User: The target is DNA-binding protein APE_1087b, an archaeal protein, and the binder is a nanobody.
Target sequence: MSYEYDDELEEIRRRKMLELQRRLEEERRREEEQARLRAQKDAILRRLLTSKARERLANLRLVRPEIAEAAENAVIQLVQTGRITPPVDDDTLVQILLELDRSTRRDFEIRIKRK
Starting binder sequence: QVQLQESGGGLVQAGGSLRLSCTVSGRTSSIYAMGWFRQAAGKGREFVAAMALLFESTYHTDSVKGRFTISKDSAKNTMYLQMNSLKPEDTAVYYCAHGRSVGGIDEPSGYINWGQGTQVTVSS

A model of the two together, with the target as the first chain:
């Protein structure tokens, strides 16, 4: 009688363990793929950017990773389309960042008050 | 080193059109913005339109949106301001300028090289 309840509890525990193992393996696989893609992108960027520009991107990645990724993609695109010529120096990277993060809408109240 | 020359100004009736040109000579490295500003008699210099050169994004002050279009011809090192549906309040001396940064693209203090200006007069 009591061991039948213990068997049922063990079956539930086994099923939960298998589900957890499946989830952990899927997460590991996703993490490995992301690391590979990052390494490929870093290798491309190392050839496109000066060391000072790479340092700026590395620092930016620590605090604003979404902006850093947008800038990395923009560098690659601008080089691919011929808009800029490698190596991309730090000054050019700063201008890319400013344009990406730029809010260009003027404060309408400030403009009205300038009279 | 860098020289900017405006052309295309003149007298036009309200509702008319003009195209201003800004031709650049000399080295243009470290220039990331080109802008058009205007100055009416007795007033300060005000922003009209600009282009950020890396992505070629364009910016216009509200009073000229839909009427003025900024463009460039890189082969001729020339920037244009097409001005349509001109109004008497558009009367001013128009200046083209180069900036070293896209930050503050609508502020004259962000620009380092300026043309001599071309007069645009719109009669009612």
């Amino acid at each position: 009688m009591s061991y039948e309840y213990d068997d049922e509890l063990e079956e539930i525990r086994r099923r939960k363990m298998l589900e957890l193992q499946r989830r952990l393996e899927e997460e590991r696989r996703r993490e490995e793929e992301q690391a590979r893609l990052r390494a490929q992108k870093d290798a491309i960027l190392r050839r496109l950017l000066t060391s000072k520009a790479r340092e700026r991107l590395a620092n930016l990645r620590l605090v604003r990773p979404e902006i850093a990724e947008a800038a990395e993609n923009a560098v690659i695109q601008l080089v691919q389309t011929g808009r800029i010529t490698p190596p991309v120096d730090d000054d050019t990277l700063v201008q890319i960042l400013l344009e990406l993060d730029r809010s260009t809408r003027r404060d309408f109240e400030i403009r009205i008050k300038r009279k | 080193q860098v020289q900017l020359q405006e052309s295309g100004g003149g007298l036009v009736q309200a509702g008319g059109s003009l195209r201003l040109s800004c031709t650049v000579s000399g080295r243009t490295s470290s220039i990331y913005a080109m802008g058009w500003f205007r100055q009416a008699a007795g007033k300060g210099r005000e922003f009209v339109a600009a282009m950020a050169l890396l992505f070629e994004s364009t910016y216009h002050t509200d009073s000229v949106k839909g009427r003025f279009t900024i463009s460039k011809d890189s082969a001729k090192n020339t920037m244009y301001l097409q001005m349509n549906s001109l109004k008497p309040e558009d009367t001013a001396v128009y200046y083209c300028a180069h900036g070293r940064s896209v930050g503050g693209i609508d502020e004259p203090s962000g620009y380092i090289n300026w043309g001599q200006g071309t007069q645009v007069t719109v009669s009612s």
The structures here are modelled, and each effect on binding comes from a computed score of the interface, not from an experiment. Counting along the binder chain as shown, what does Y32->S do in CDR1?

Model: It comes out behind the starting design in the prediction, so Y32 stays. In the starting design, Y32 rests against the target's Q95. The serine variant gives no reliable placement on the target, so its own contacts can't be read. A likely reason is size: serine is small and has no ring to cover Q95.

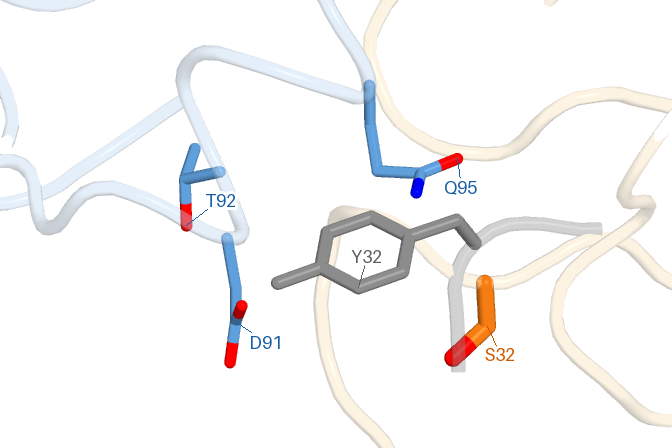
Close-up of Y32->S laid onto the earlier design's pose, with the old side chain gray, the new one orange and target residues D91, T92 and Q95 blue. The close-ups each come from a single predicted structure, whose polar contacts are dashed; the text follows the consensus of the predictions, so the two can differ.

User: Next is D106->L in CDR3, again on the starting design, which is still the running best. What happens?

Model: The prediction puts it about level with the running best, so the mutation is not carried forward. D106 only grazes the target's R102, and L106 makes no lasting contact at all. Elsewhere, the binder's F55 now also touches I96, and its S101 hydrogen-bonds to Q95. Little was at stake at position 106 itself, which may be why the swap changes so little.

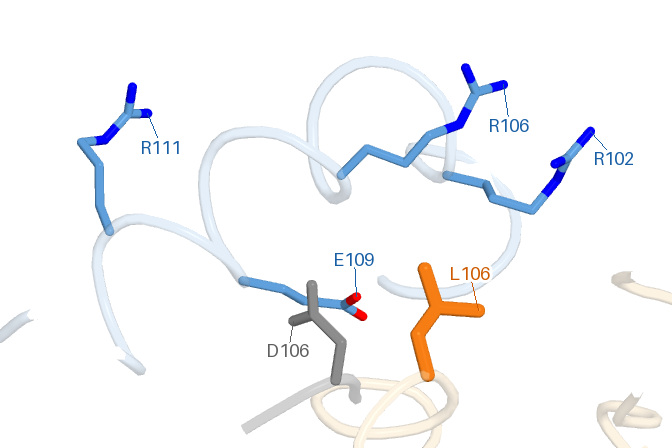
Close-up of D106->L, with target residues R102, R106, E109 and R111.

User: What about V102->G, also in CDR3?

Model: A predicted loss, and V102 is kept. This valine lies against the target's L98 and E99, while its backbone hydrogen-bonds to Q95 and R102. With glycine the model finds no trustworthy pose. Glycine has no side chain to fill the space beside L98, and it makes the loop more flexible; either could contribute.

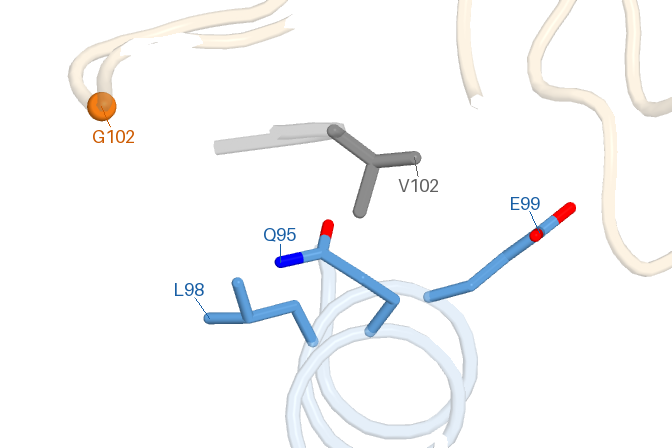
Close-up of V102->G laid onto the earlier design's pose, with target residues Q95, L98 and E99.

User: Back in CDR1, how does Y32->I fare? It keeps some bulk.

Model: It falls behind the running best in the prediction. Y32 covers Q95 with an aromatic ring; isoleucine is greasy and fairly large, but not aromatic, and its placement is uncertain. Bulk without a ring seems not to be enough here.

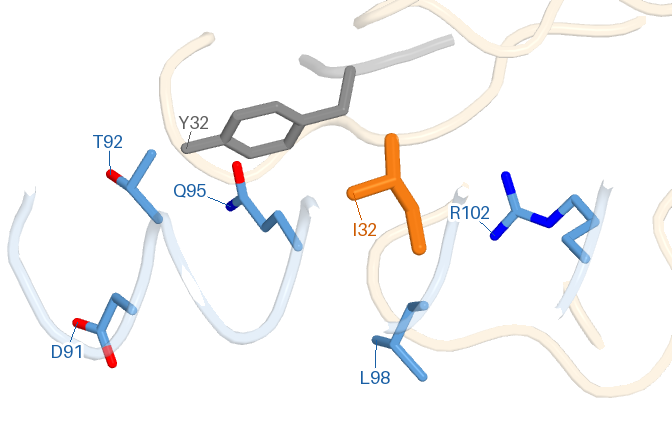
Close-up of Y32->I, with target residues D91, T92, Q95, L98 and R102.

User: And Y32->K, which is long and positively charged?

Model: Another predicted loss, so tyrosine remains. Lysine gives up the ring that lies on Q95 and brings a charge that the uncharged Q95 cannot pair with. No dependable pose emerges, so any new contact is unknown.

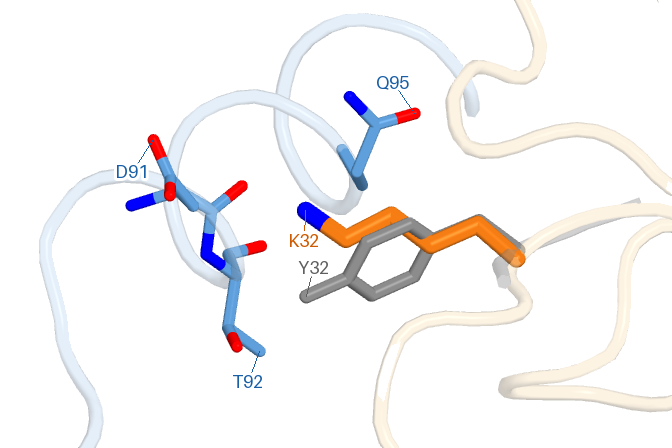
Close-up of Y32->K laid onto the earlier design's pose, with target residues D91, T92 and Q95.

User: Now two mutations together: A52->W in CDR2 and V102->Y in CDR3. Where does that design land?

Model: Behind the running best in the prediction. A52 sits against the target's E99, and V102 against L98 and E99. Both replacements are much larger, and the pair yields no confident placement. Crowding is a plausible cause, but this design can't say which mutation does the harm.

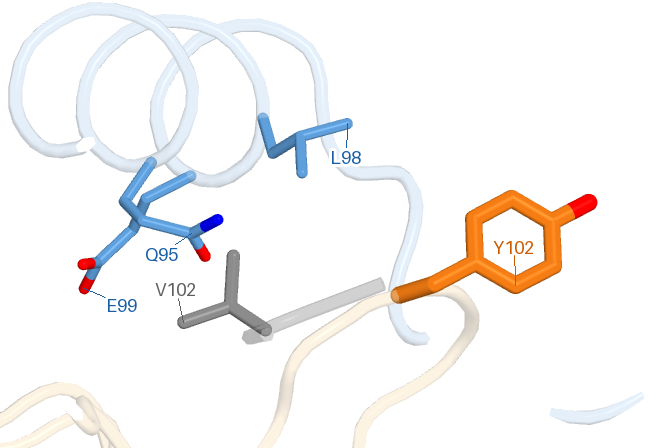
Close-up of V102->Y laid onto the earlier design's pose, with target residues Q95, L98 and E99.

User: Does Y32->P do anything different in CDR1?

Model: No, the prediction again favors the running best. Proline removes the aromatic contact with Q95 and also stiffens the backbone, which may not suit this loop. The model doesn't settle on a pose for it.

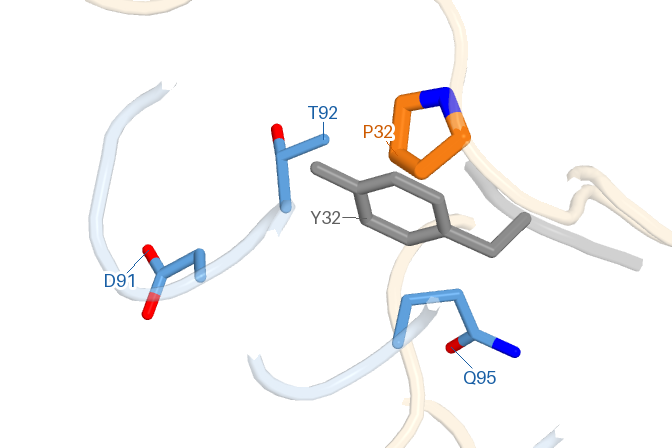
Close-up of Y32->P, with target residues D91, T92 and Q95.

User: In CDR2, what does L54->Q do?

Model: It brings a predicted loss, and L54 stays. This leucine touches the target's Q95 and I96, and its backbone hydrogen-bonds to R83. Glutamine is similar in length but polar, so it probably pays a price for being buried near I96. Its position on the target is not predicted with confidence.

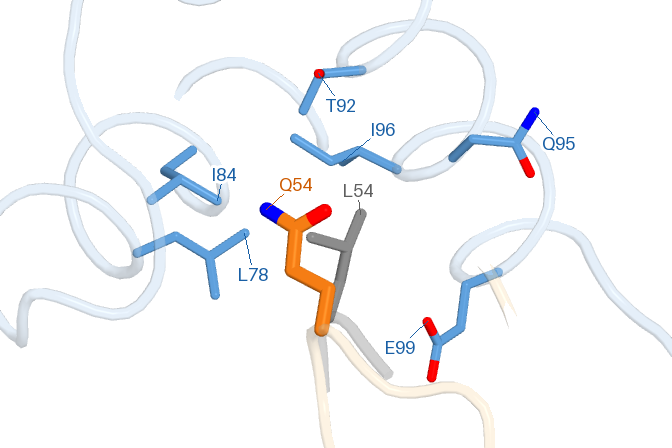
Close-up of L54->Q laid onto the earlier design's pose, with target residues L78, I84, T92, Q95, I96 and E99.

User: Another pair: Y32->A in CDR1 with Y59->E in CDR2. How does it compare?

Model: It trails the running best in the prediction. Y32 leans on Q95 and Y59 on R102, and this design strips away both rings at once. An acid at 59 could in principle pair with R102, yet no reliable pose shows it doing so. The two effects can't be separated here.

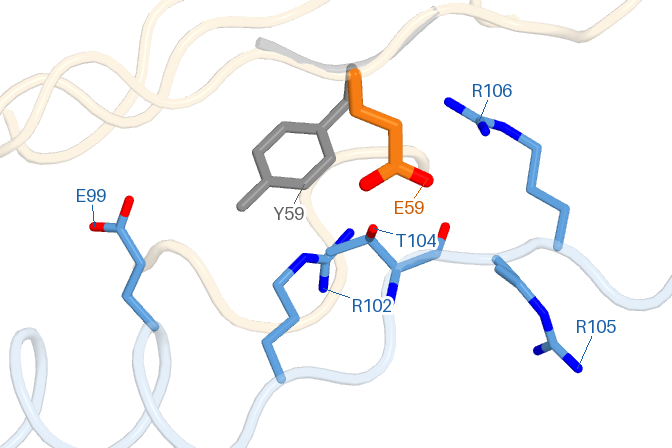
Close-up of Y59->E laid onto the earlier design's pose, with target residues E99, R102, T104, R105 and R106.

User: What of S101->N, a modest change in CDR3?

Model: Even so, it comes out behind in the prediction. S101 has only slight contact with the target's Q95 and L98. Asparagine is also polar but larger, and may fit less easily; its pose is too uncertain to confirm that.

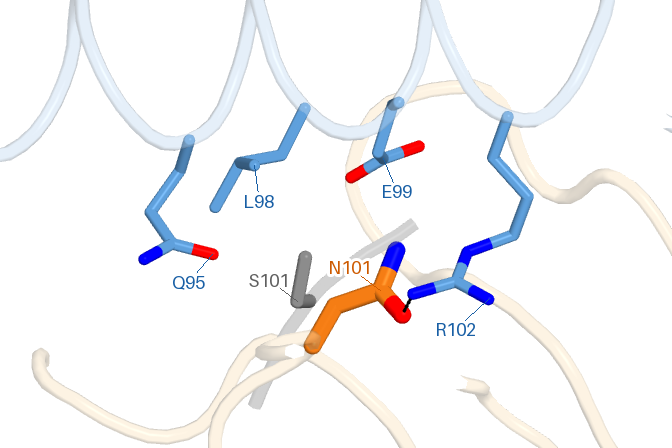
Close-up of S101->N, with target residues Q95, L98, E99 and R102.

User: And S57->Y in CDR2?

Model: A predicted loss. S57 hydrogen-bonds to the target's E99, a job that suits a small hydroxyl side chain. Tyrosine also has a hydroxyl, but on a far bulkier group, which probably doesn't fit the same space. The model offers no firm placement for it.

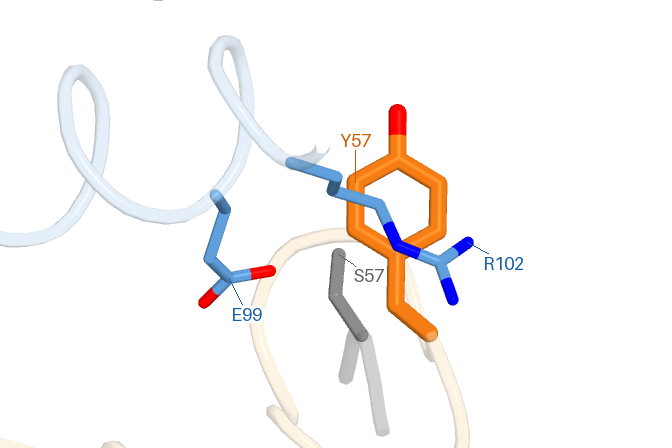
Close-up of S57->Y, with target residues E99 and R102.

User: How about R100->Y in CDR3?

Model: The running best stays ahead in the prediction. R100 makes only marginal contact with Q95, so the contacts don't explain why replacing it costs anything. The mutation removes a positive charge, but without a credible pose for Y100 the cause stays open.

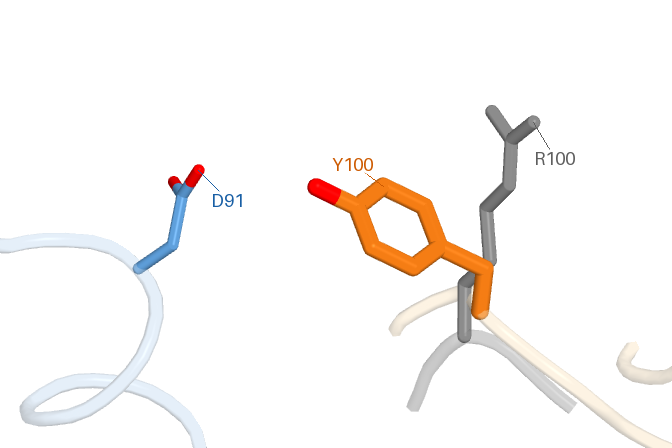
Close-up of R100->Y laid onto the earlier design's pose, with target residue D91.

User: Then E56->G and Y59->N, both in CDR2. What is the result?

Model: The pair falls behind in the prediction. E56 lies against the target's R83, its opposite in charge, and Y59 against R102. Glycine removes the acid, and asparagine replaces a large ring with a short polar group. Both losses could matter, but the design has no secure pose and doesn't tell them apart.

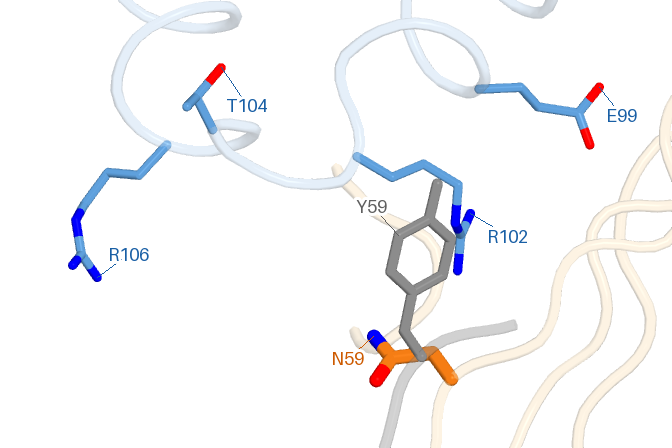
Close-up of Y59->N, with target residues E99, R102, T104 and R106.

User: Returning to CDR1, what does Y32->F do?

Model: It comes out ahead in the prediction and becomes the running best, so F32 is carried forward. The ring still covers Q95 and now reaches T92 as well, while the binder's S101 gains a hydrogen bond to Q95. Phenylalanine keeps the aromatic surface and drops the hydroxyl, which apparently isn't needed here.

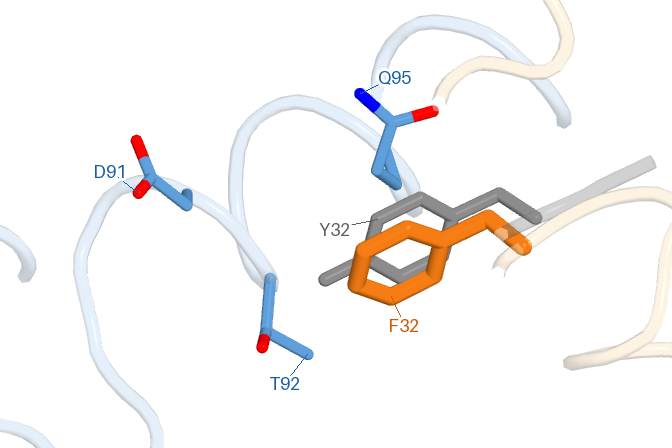
Close-up of Y32->F, with target residues D91, T92 and Q95.

User: With F32 in place, what does F55->L do in CDR2?

Model: A predicted gain, and L55 joins F32 in the running best. F55 touches A74, L78, I96, E99 and L100; L55 keeps L78, E99 and L100, along with the backbone hydrogen bond to E99. The backbones of E56 and S57 now hydrogen-bond to E99 too, though L54 lets go of Q95. The smaller greasy side chain may let the loop sit closer to E99.

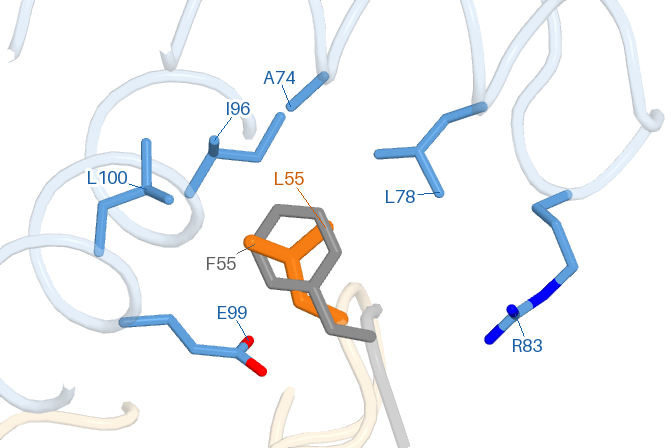
Close-up of F55->L, with target residues A74, L78, R83, I96, E99 and L100.

User: Now L55->F, which puts the phenylalanine back, together with V102->I in CDR3. Where does that end up?

Model: Behind the running best in the prediction. F55 regains A74, but the backbone hydrogen bonds from 55, 56 and 57 to E99 disappear, as does A52's contact with E99. I102 keeps valine's contacts and adds R102. Since L55 already outranked F55 on its own, the reversal could account for the loss; what V102->I contributes is unclear.

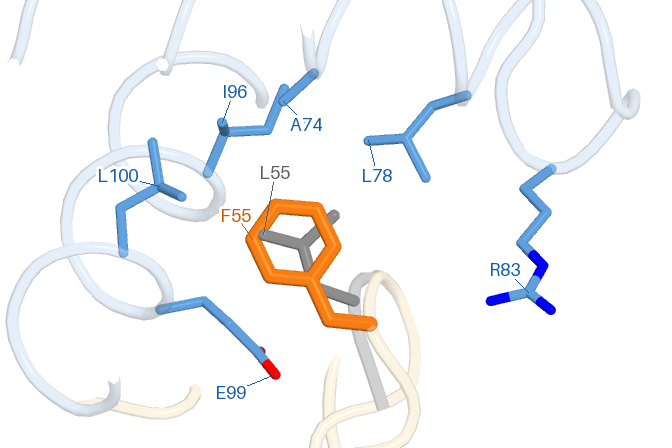
Close-up of L55->F, with target residues A74, L78, R83, I96, E99 and L100.

User: On the design with F32 and L55, what does Y59->Q do?

Model: It gives a predicted loss, so Y59 stays. Tyrosine lays its ring against the target's R102; glutamine swaps that for a hydrogen bond to the same residue. S101 also loses its hydrogen bond to Q95. The broad aromatic contact seems to be worth more than the single polar one.

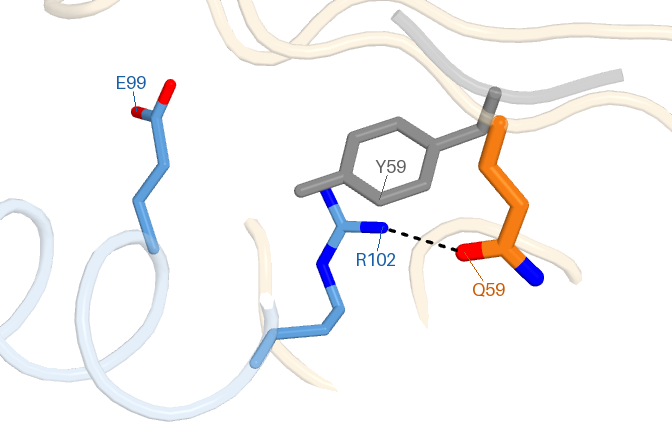
Close-up of Y59->Q, with target residues E99 and R102.

User: Next, L53->K and L54->I together in CDR2. How do they do?

Model: They come out far ahead in the prediction, and both are carried forward. I54 touches L78, T92 and I96, where L54 reached only I96, and its backbone hydrogen-bonds to E99 as well as R83. K53 gives up a backbone hydrogen bond to R83 and merely skims E99, and E56 no longer packs on R83. The added greasy contact of I54 is the likelier source of the gain, but the mutations were not tested apart.

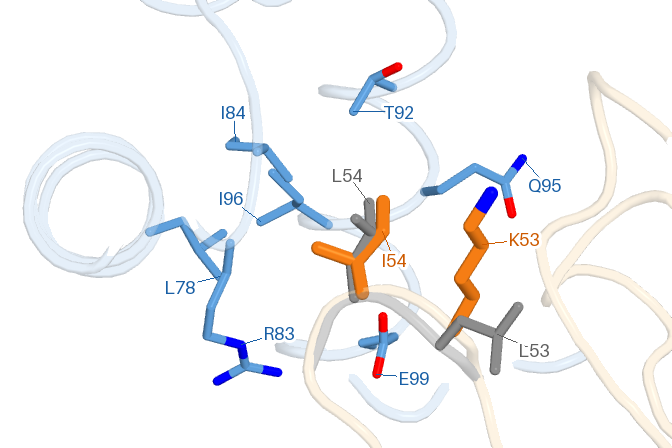
Close-up of L53->K and L54->I, with target residues L78, R83, I84, T92, Q95, I96 and E99.

User: So which design is best overall?

Model: The one just described, carrying Y32->F, L53->K, L54->I and F55->L. It is predicted to be far better than the starting design, with a confidently modelled interface, though whether it really binds is unknown.
Final binder sequence: QVQLQESGGGLVQAGGSLRLSCTVSGRTSSIFAMGWFRQAAGKGREFVAAMAKILESTYHTDSVKGRFTISKDSAKNTMYLQMNSLKPEDTAVYYCAHGRSVGGIDEPSGYINWGQGTQVTVSS

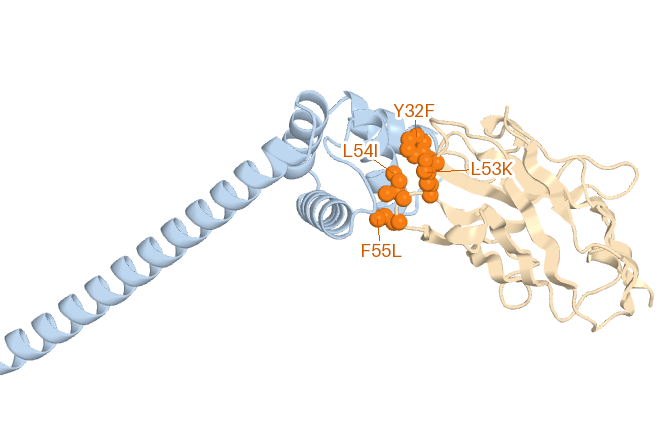
The whole final complex, with the target pale blue, the binder pale orange and the changed side chains as orange spheres.

User: What does this target want from a binder, then?

Model: The predictions favor a CDR2 loop that is greasy at its tip and bonded to E99 through its backbone. Position 55 does better with leucine than with phenylalanine. Position 54 wants a greasy side chain against L78 and I96: glutamine loses, and isoleucine appears in the strongest design, though alongside K53.

At position 32, they favor a flat aromatic ring over Q95 and T92, with phenylalanine ahead of tyrosine. Small, charged, rigid or merely greasy replacements all fall behind, although alanine was only tried with a second mutation.

Around these, keep Y59 near R102, since glutamine alone loses there, and keep S57 and S101 small. V102 suits its place beside L98: glycine loses alone, while tyrosine and isoleucine lose only in company, so the upper size limit is uncertain. E56 is worth keeping, as it forms a salt bridge with R83 in the final model, but its removal was never tested alone. R100 is also best kept, for reasons the contacts don't show, while position 106 appears tolerant.

What to avoid, then, is a polar side chain at 54, a lost ring at 32 or 59, and extra bulk at 57 or 101.